The target was large ribosomal subunit protein bL25 from Candidatus Cloacimonadota.

Target sequence: MIFTLEAQTRKTLKKSDLTQLRAQGIIPAVLYGPNVDTKSISINQAEFMRCYKKSFTELAFYEIHVDGKKYHTILKDKLIHPVRRDFLHLDFQVIPTEVEMEFELPINYIGEAEGIKEGGFVDIVQRTVKVVCQATNLPDNITVDLSPLHIGDAVRIKDLIQGEWVYSDDEEEVLVVVHAQVEEEEEAEEGEEGLGEGAEAEAAGGAEAETTEE

Starting binder sequence: NLAVELYREMREEEEEEIEERLEEMYEEEEDDPEERFLVRVKIRAKYWKELMKEIKRERKRRKRQQ

Folding the sequences together gives this model.
């Protein structure tokens, strides 16, 4: 997913000046790339925060507008205050669109596995997958439908959707598997526990509670 | 993929240089979180530029061999 942010060039400033910028709702940042000299820039905090909140579940790119030029970037790093949790500084790295690079994409697991209805549970082994492609051809995530999975079934890298990218992880790597439920072995002892009339039932608290209801 | 292998190799060198510079700053008692962040950015920008140069150089070399 691609967000657009407006930025303004700033001078390299002292700590007190940067604190004043932050008080005005502006985050200092740095922009750099292979054919771009490192730039000190300023970005609106509210606009960035709006984009950042949406980026937790999808790979995000930022189109930074500075001095009439557009830069295709990723948020490479961020400095967050340990107590206040506000953004102190941002690092935007320009990504060339003509070069294939490796990216780590989140996996979007959807649906409810049939194995759950059979008493199993879903074991998600890997939440991201590595792909090689040009930045312009990347999807926001890779979707895996769990619905057809039964107990003992797994999804591997080789089972993933194909596109204008190549998976760099081993094709036999397991992403998700449906296991049999361990608690099923304990159900054979449920009758021995006899919890309906055990020690707590002999305390008569449940019987008295029911009579007061009526 | 060549770009991925070059990236991994230069990333290791980048992290080593970052650690060395941060340790020097700590020993000089100039340990400020924002200055550490900016030092990391500066070194990262250097290696990013070098990486892209190496990728472009290798691509040209492969075209001549075709």
């Amino acid at each position: 997913m691609i967000f657009t942010l407006e930025a303004q060039t700033r001078k390299t400033l002292k700590k007190s000046d940067l604190t004043q910028l932050r008080a005005q709702g502006i985050i200092p940042a740095v922009l750099y790339g292979p054919n771009v000299d490192t730039k000190s820039i300023s970005i609106n905090q509210a606009e960035f925060m709006r984009c950042y909140k949406k980026s937790f579940t999808e790979l995000a790119f930022y189109e930074i507008h500075v001095d009439g030029k557009k830069y295709h970037t990723i948020l490479k790093d961020k400095l967050i205050h340990p107590v206040r949790r506000d953004f102190l500084h941002l690092d935007f790295q320009v990504i060339p669109t003509e070069v294939e690079m490796e990216f780590e994409l989140p996996i979007n697991y959807i649906g409810e596995a049939e194995g759950i209805k059979e008493g199993g549970f879903v074991d998600i082994v890997q939440r991201t997958v590595k792909v090689v492609c040009q930045a312009t051809n990347l999807p926001d995530n890779i979707t895996v439908d769990l619905s057809p999975l039964h107990i003992g079934d797994a999804v591997r890298i080789k089972d993933l959707i194909q596109g204008e990218w190549v998976y760099s992880d081993d094709e036999e790597e397991v992403l998700v598997v449906v296991h049999a439920q361990v608690e099923e072995e304990e159900e054979a002892e449920e009758g021995e526990e006899g919890l309906g009339e055990g020690a707590e039932a002999e305390a008569a608290g449940g019987a008295e509670a029911e009579t007061t209801e009526e | 993929n060549l770009a991925v292998e070059l990236y991994r190799e230069m990333r290791e060198e980048e992290e080593e240089e970052i650690e060395e510079r941060l340790e020097e700053m700590y020993e000089e008692e100039e340990d400020d979180p924002e200055e550490r962040f900016l030092v990391r950015v500066k070194i990262r920008a250097k290696y990013w530029k070098e990486l892209m140069k190496e990728i472009k150089r290798e691509r040209k070399r492969r075209k001549r061999q075709q």

All structures and outcomes described here were computed predictions, and none was verified by measurement.

## Design 1: F37H, V41W, W48F

In the binder's second helix, Phe37 lay against target Leu79 and His89, Val41 against Val30, Tyr32 and Asp91, and Trp48 against Pro34 and Met101, with a hydrogen bond to the Val94 backbone. The three substitutions together were predicted to be beneficial, and this design became the current lead. His37 gained a hydrogen bond to target Asp91, Trp41 traded Tyr32 for Thr38, and Phe48 reached Pro96 while giving up the backbone bond. A polar ring beside a carboxylate and a broader aromatic surface may have outweighed the losses, which included binder Arg44's salt bridge to Asp91.

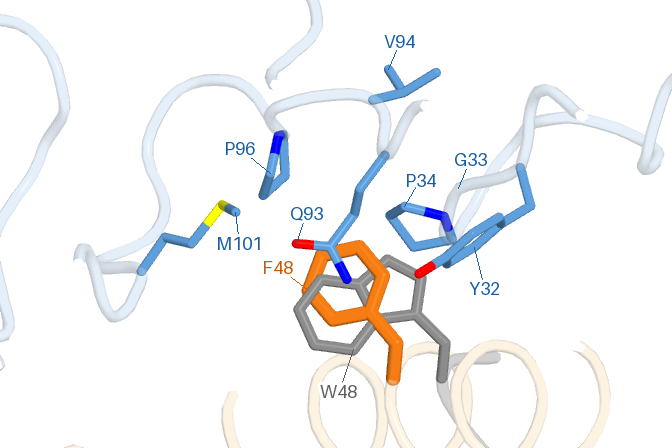
W48F near target Tyr32, Pro34, Pro96 and Met101, with the old side chain gray, the new one orange and target residues blue. These views use one predicted model apiece and draw its polar contacts as dashes; only those that persist from model to model count as bonds in the text.

## Design 2: E34Y, K49T

Binder Glu34 formed a salt bridge with target Arg22, and Lys49 rested on target Gly33 and Pro34. Replacing both was predicted to be deleterious, so the current lead stood. Tyr34 met target Leu18, Leu79 and His89, while Thr49 only grazed the loop. The added packing apparently could not repay the lost charge pair and loop contact.

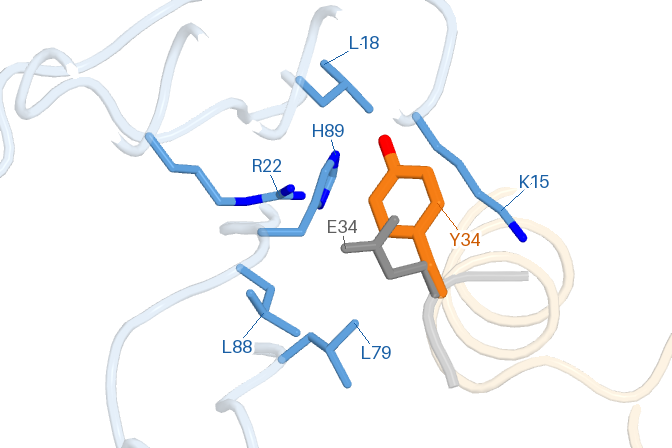
E34Y near target Leu18, Arg22, Leu79 and His89.

## Design 3: R8A, R44Y

The binder's Arg8 hydrogen-bonded to the target backbone at Ser168 and Asp169, and its Arg44 paired with target Asp77. The substitutions were predicted to be strongly deleterious and were dropped. The binder could no longer be placed reliably, perhaps because tyrosine offered no positive charge to Asp77.

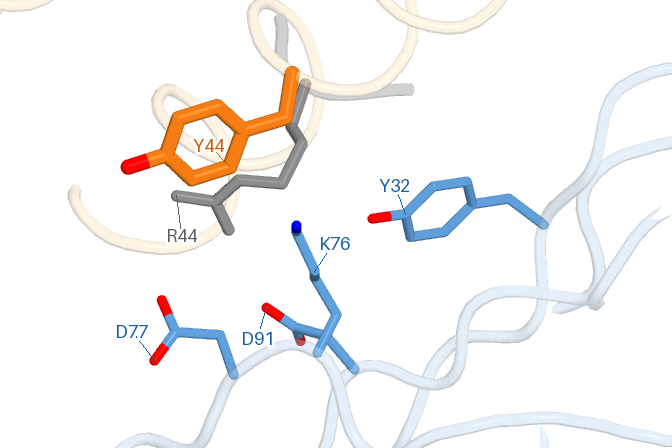
R44Y overlaid on the current lead's pose, near target Lys76, Asp77 and Asp91.

## Design 4: P33V, E34S, R44E

Binder Pro33 brushed target Leu79, while Glu34 and Arg44 paired with target Arg22 and Asp77. The predicted effect was strongly deleterious, and the current lead was kept. No dependable binding geometry emerged. Removing two charge pairs and placing an acid near Asp77 were plausible causes.

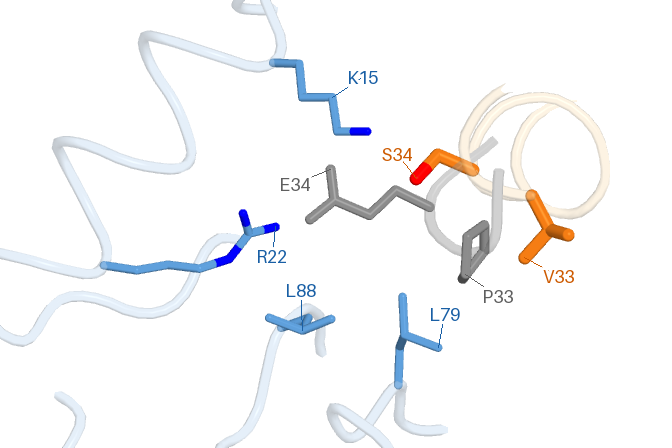
E34S and P33V overlaid on the current lead's pose, near target Arg22 and Leu79.

## Design 5: R8I, H37Y, R44E

Binder Arg8, His37 and Arg44 made polar contacts with the target's Ser168 backbone, Asp91 and Asp77, respectively. This design was discarded, its substitutions predicted to be strongly deleterious. Its placement was uncertain, but the acidic patch may have repelled Glu44, and the larger Tyr37 may have fitted poorly.

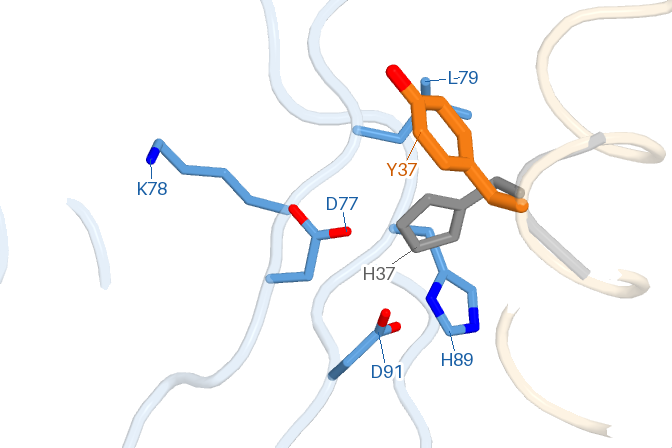
H37Y overlaid on the current lead's pose, near target Asp77, His89 and Asp91.

## Design 6: D32E, P33K, E34N

Flanking binder Pro33, Asp32 and Glu34 formed salt bridges with target Lys15 and Arg22. Changing all three was predicted to be strongly deleterious, leaving the current lead in place. No credible complex was obtained. Losing an acid and adding a lysine probably suited this basic patch poorly.

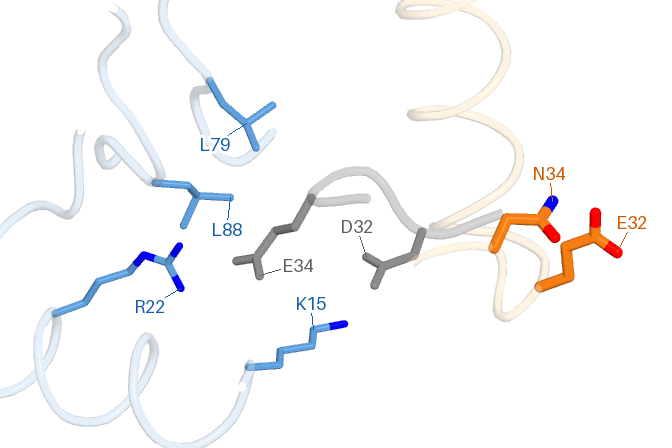
E34N and D32E overlaid on the current lead's pose, near target Lys15 and Arg22.

## Design 7: H37A, F48S, R59S

The binder's His37 bonded to target Asp91, its Phe48 covered Pro34, Pro96 and Met101, and its Arg59 bonded to the Glu98 backbone. Shortening all three was predicted to be strongly deleterious and was not carried forward. The binder found no well-defined position, likely because small side chains could not replace the packing of two rings.

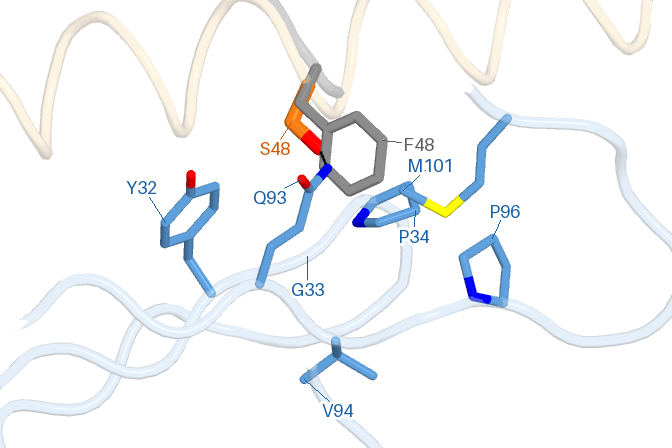
F48S near target Tyr32, Pro34, Pro96 and Met101.

## Design 8: H37F, R59P

Binder His37 and Arg59 supplied hydrogen bonds to target Asp91 and the Glu98 backbone. The prediction was strongly deleterious, and the current lead remained. Both bonds disappeared, although Phe37 kept the same neighbors and binder Arg44 regained its salt bridge to Asp91. Proline may also have disrupted the helix, so the penalty could not be assigned to either substitution alone.

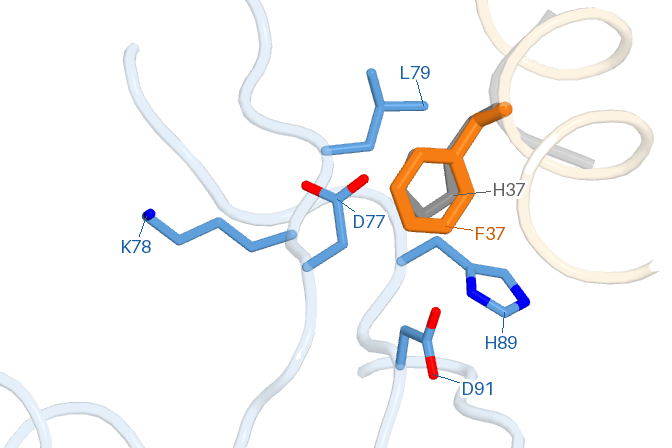
H37F near target Asp77, Leu79, His89 and Asp91.

## Design 9: V4A, M52V

Val4, in the binder's first helix, touched target Val132, Val166 and Ser168; Met52, in the second, touched Pro34, Pro96 and Val99. Predicted to be beneficial, the pair entered the current lead. Ala4 retained both target valines, and Val52 retained Pro34 and Val99. Compact side chains may have seated the helices more comfortably, but the contacts did not explain the gain.

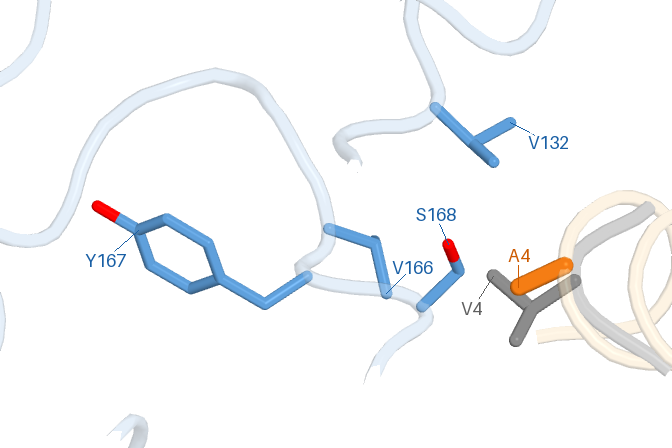
V4A near target Val132, Val166 and Ser168.

## Design 10: A3I, R8Y

Binder Ala3 lay against target Glu100, and Arg8 bonded to the target backbone at Ser168. The substitutions were predicted to be neutral and were not kept. Ile3 still touched Glu100, while Tyr8 scarcely reached Ser168, suggesting that this hydrogen bond was dispensable.

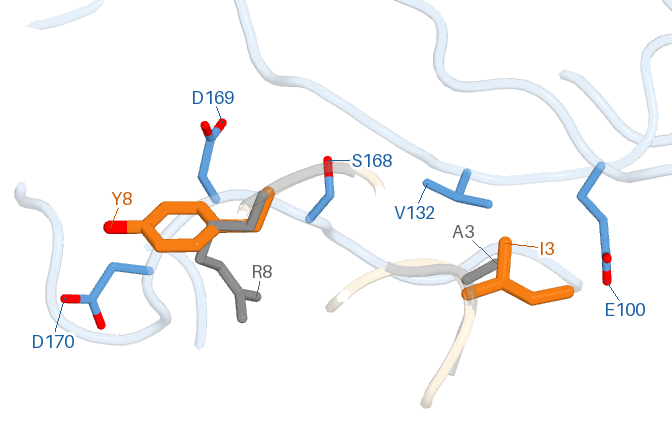
A3I and R8Y near target Glu100 and Ser168.

## Design 11: R8Q, P33I

Binder Arg8 held the target's Ser168 backbone, while Pro33, at the start of the second helix, made only glancing contact with target Leu79. The pair was predicted to be strongly deleterious and was set aside. No reliable arrangement resulted. Since Arg8 had been replaceable in design 10, the likelier cause was losing a proline that shaped the turn between two salt-bridging acids.

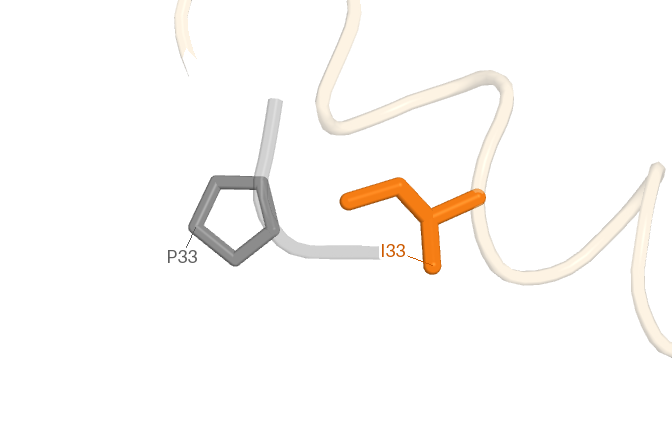
P33I overlaid on the current lead's pose, with no target residue close enough to draw.

## Design 12: E29G, I55L

Glu29, in the binder's loop, had no lasting target contact, and Ile55 leaned on target Val99. The combination was predicted to be beneficial and became the current lead. Leu55 stayed on Val99, while binder Tyr7 and Arg59 gained packing against target Glu100 and Glu98, and binder Val52 lost Val99. A more flexible loop or leucine's greater helix preference may have let the binder settle differently.

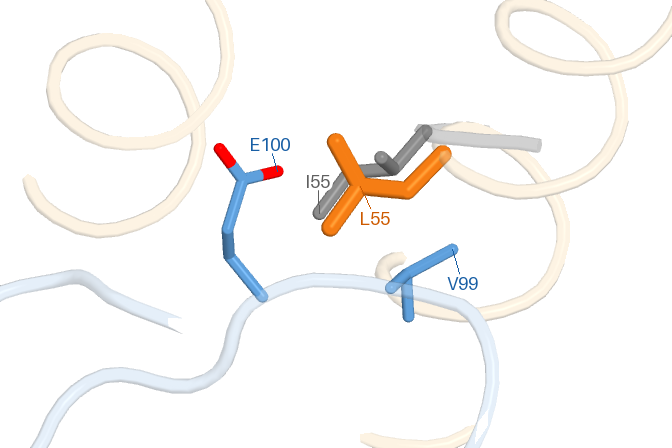
I55L near target Val99 and Glu100.

## Design 13: Y7W, K56R

Binder Tyr7 bonded to the target's Glu100 backbone and lay across Glu100, Met101, Glu102 and Val132; Lys56 touched target Val99. The predicted effect was neutral, and the current lead stood. Trp7 kept the bond but lost packing on Glu100, while Arg56 exchanged Val99 for a hydrogen bond to target Asn35. These changes may have balanced.

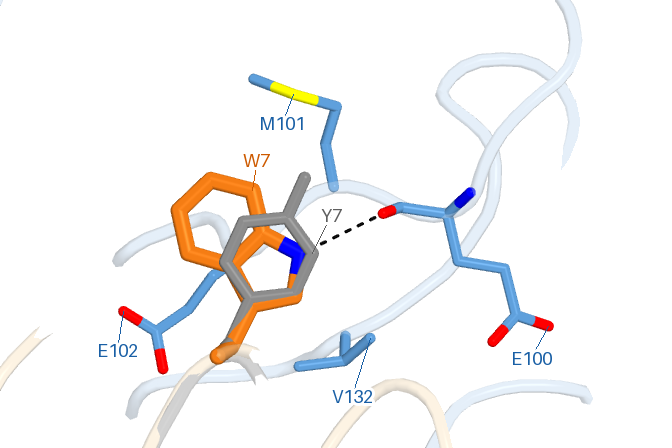
Y7W near target Glu100, Met101, Glu102 and Val132.

## Design 14: K56R, R57E

Binder Lys56 rested on target Val99, whereas neighboring Arg57 had no steady partner on the target. Their replacement was predicted to be neutral and was not adopted. Arg56 kept Val99 and bonded to target Asn35 and the Thr97 backbone. Such bonds may have gained little over those made with water.

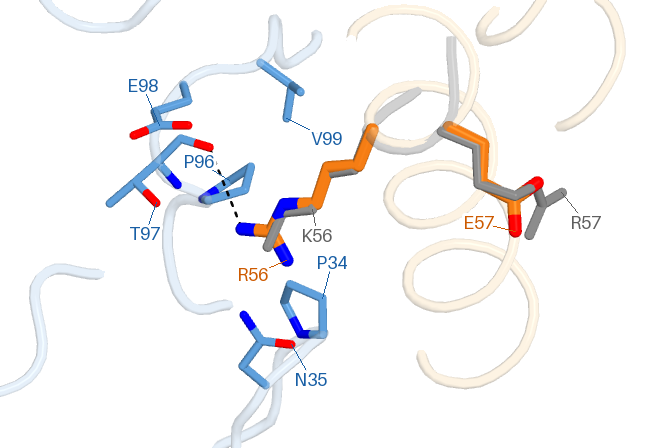
K56R and R57E near target Asn35, Thr97 and Val99.

## Design 15: D32S, H37F, W41F

The binder's Asp32 paired with target Lys15, its His37 bonded to Asp91, and its Trp41 covered Val30, Thr38 and Asp91. The substitutions were predicted to be deleterious, so the current lead was retained. The salt bridge and hydrogen bond vanished, and Phe41 exchanged target Asp91 for Tyr32. Binder Arg44 again paired with Asp91, but this apparently did not compensate.

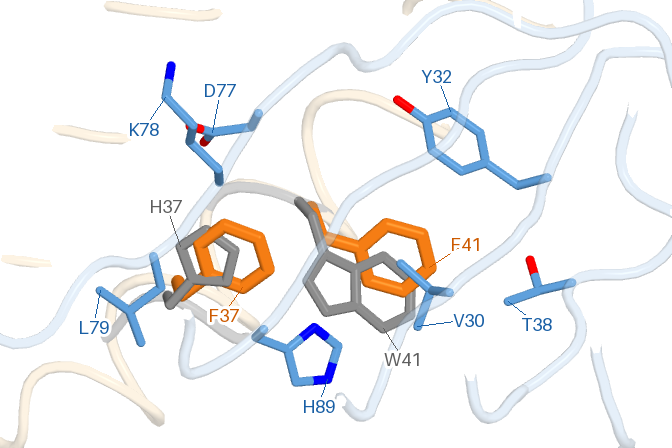
H37F and W41F near target Val30, Tyr32, Thr38 and His89.

## Design 16: L2V, Y7W, K56R

Binder Leu2 made no persistent target contact, while Tyr7 and Lys56 lay along the target stretch from Val99 to Glu102. Predicted to be neutral, these substitutions were left behind. Val2 remained unengaged, and Arg56 bonded to target Asn35 and paired with Glu98. The new salt bridge may merely have offset lost packing.

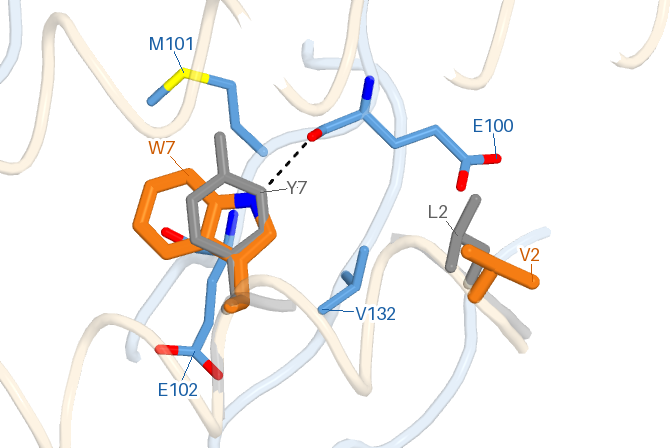
Y7W and L2V, with target Glu100, Met101, Glu102 and Val132.

## Design 17: Y7W, E12R, K56R

Binder Glu12 lacked a stable target contact, while Tyr7 and Lys56 touched target Glu100 and Val99. The outcome was predicted to be neutral, leaving the current lead unchanged. Arg12 found no partner, Trp7 kept its backbone bond, and Arg56 reached target Asn35. Reversing a charge outside the interface seemed to matter little.

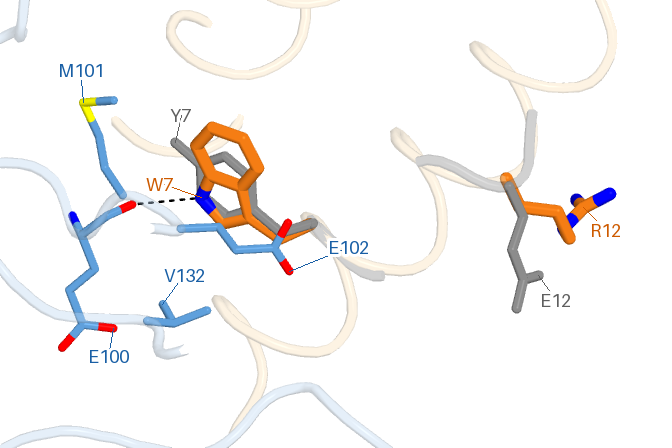
Y7W and E12R, with target Glu100, Met101, Glu102 and Val132.

## What the predictions favored

Design 12 was the best overall and was predicted to be far better than the starting binder. It carried V4A, E29G, F37H, V41W, W48F, M52V and I55L.

Final sequence: NLAAELYREMREEEEEEIEERLEEMYEEGEDDPEERHLVRWKIRAKYFKELVKELKRERKRRKRQQ

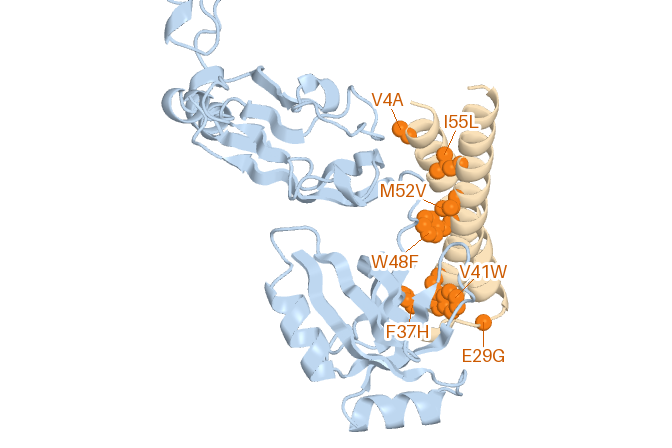
The final complex, with the target pale blue, the binder pale orange and side chains differing from the start as orange spheres.

Because substitutions always came in groups, the preferences at single positions remained inferences. The predictions favored a second helix carrying three rings: histidine at 37 to hydrogen-bond with target Asp91, tryptophan at 41 over Val30 and Thr38, and phenylalanine at 48 against Pro34, Pro96 and Met101. Complementary charges accompanied this core, with binder Asp32 and Glu34 facing target Lys15 and Arg22, and binder Arg44 facing target Asp77.

Toward the edges, the predictions favored compact nonpolar side chains at binder positions 4 and 52 and leucine at 55, alongside glycine at 29 in the loop. They accepted tyrosine or tryptophan at 7, and extra polar contacts from 56 brought no evident gain. They disfavored designs that removed or reversed the complementary charges, replaced the binder's Pro33 or His37, stripped away the core rings, or put proline late in the second helix.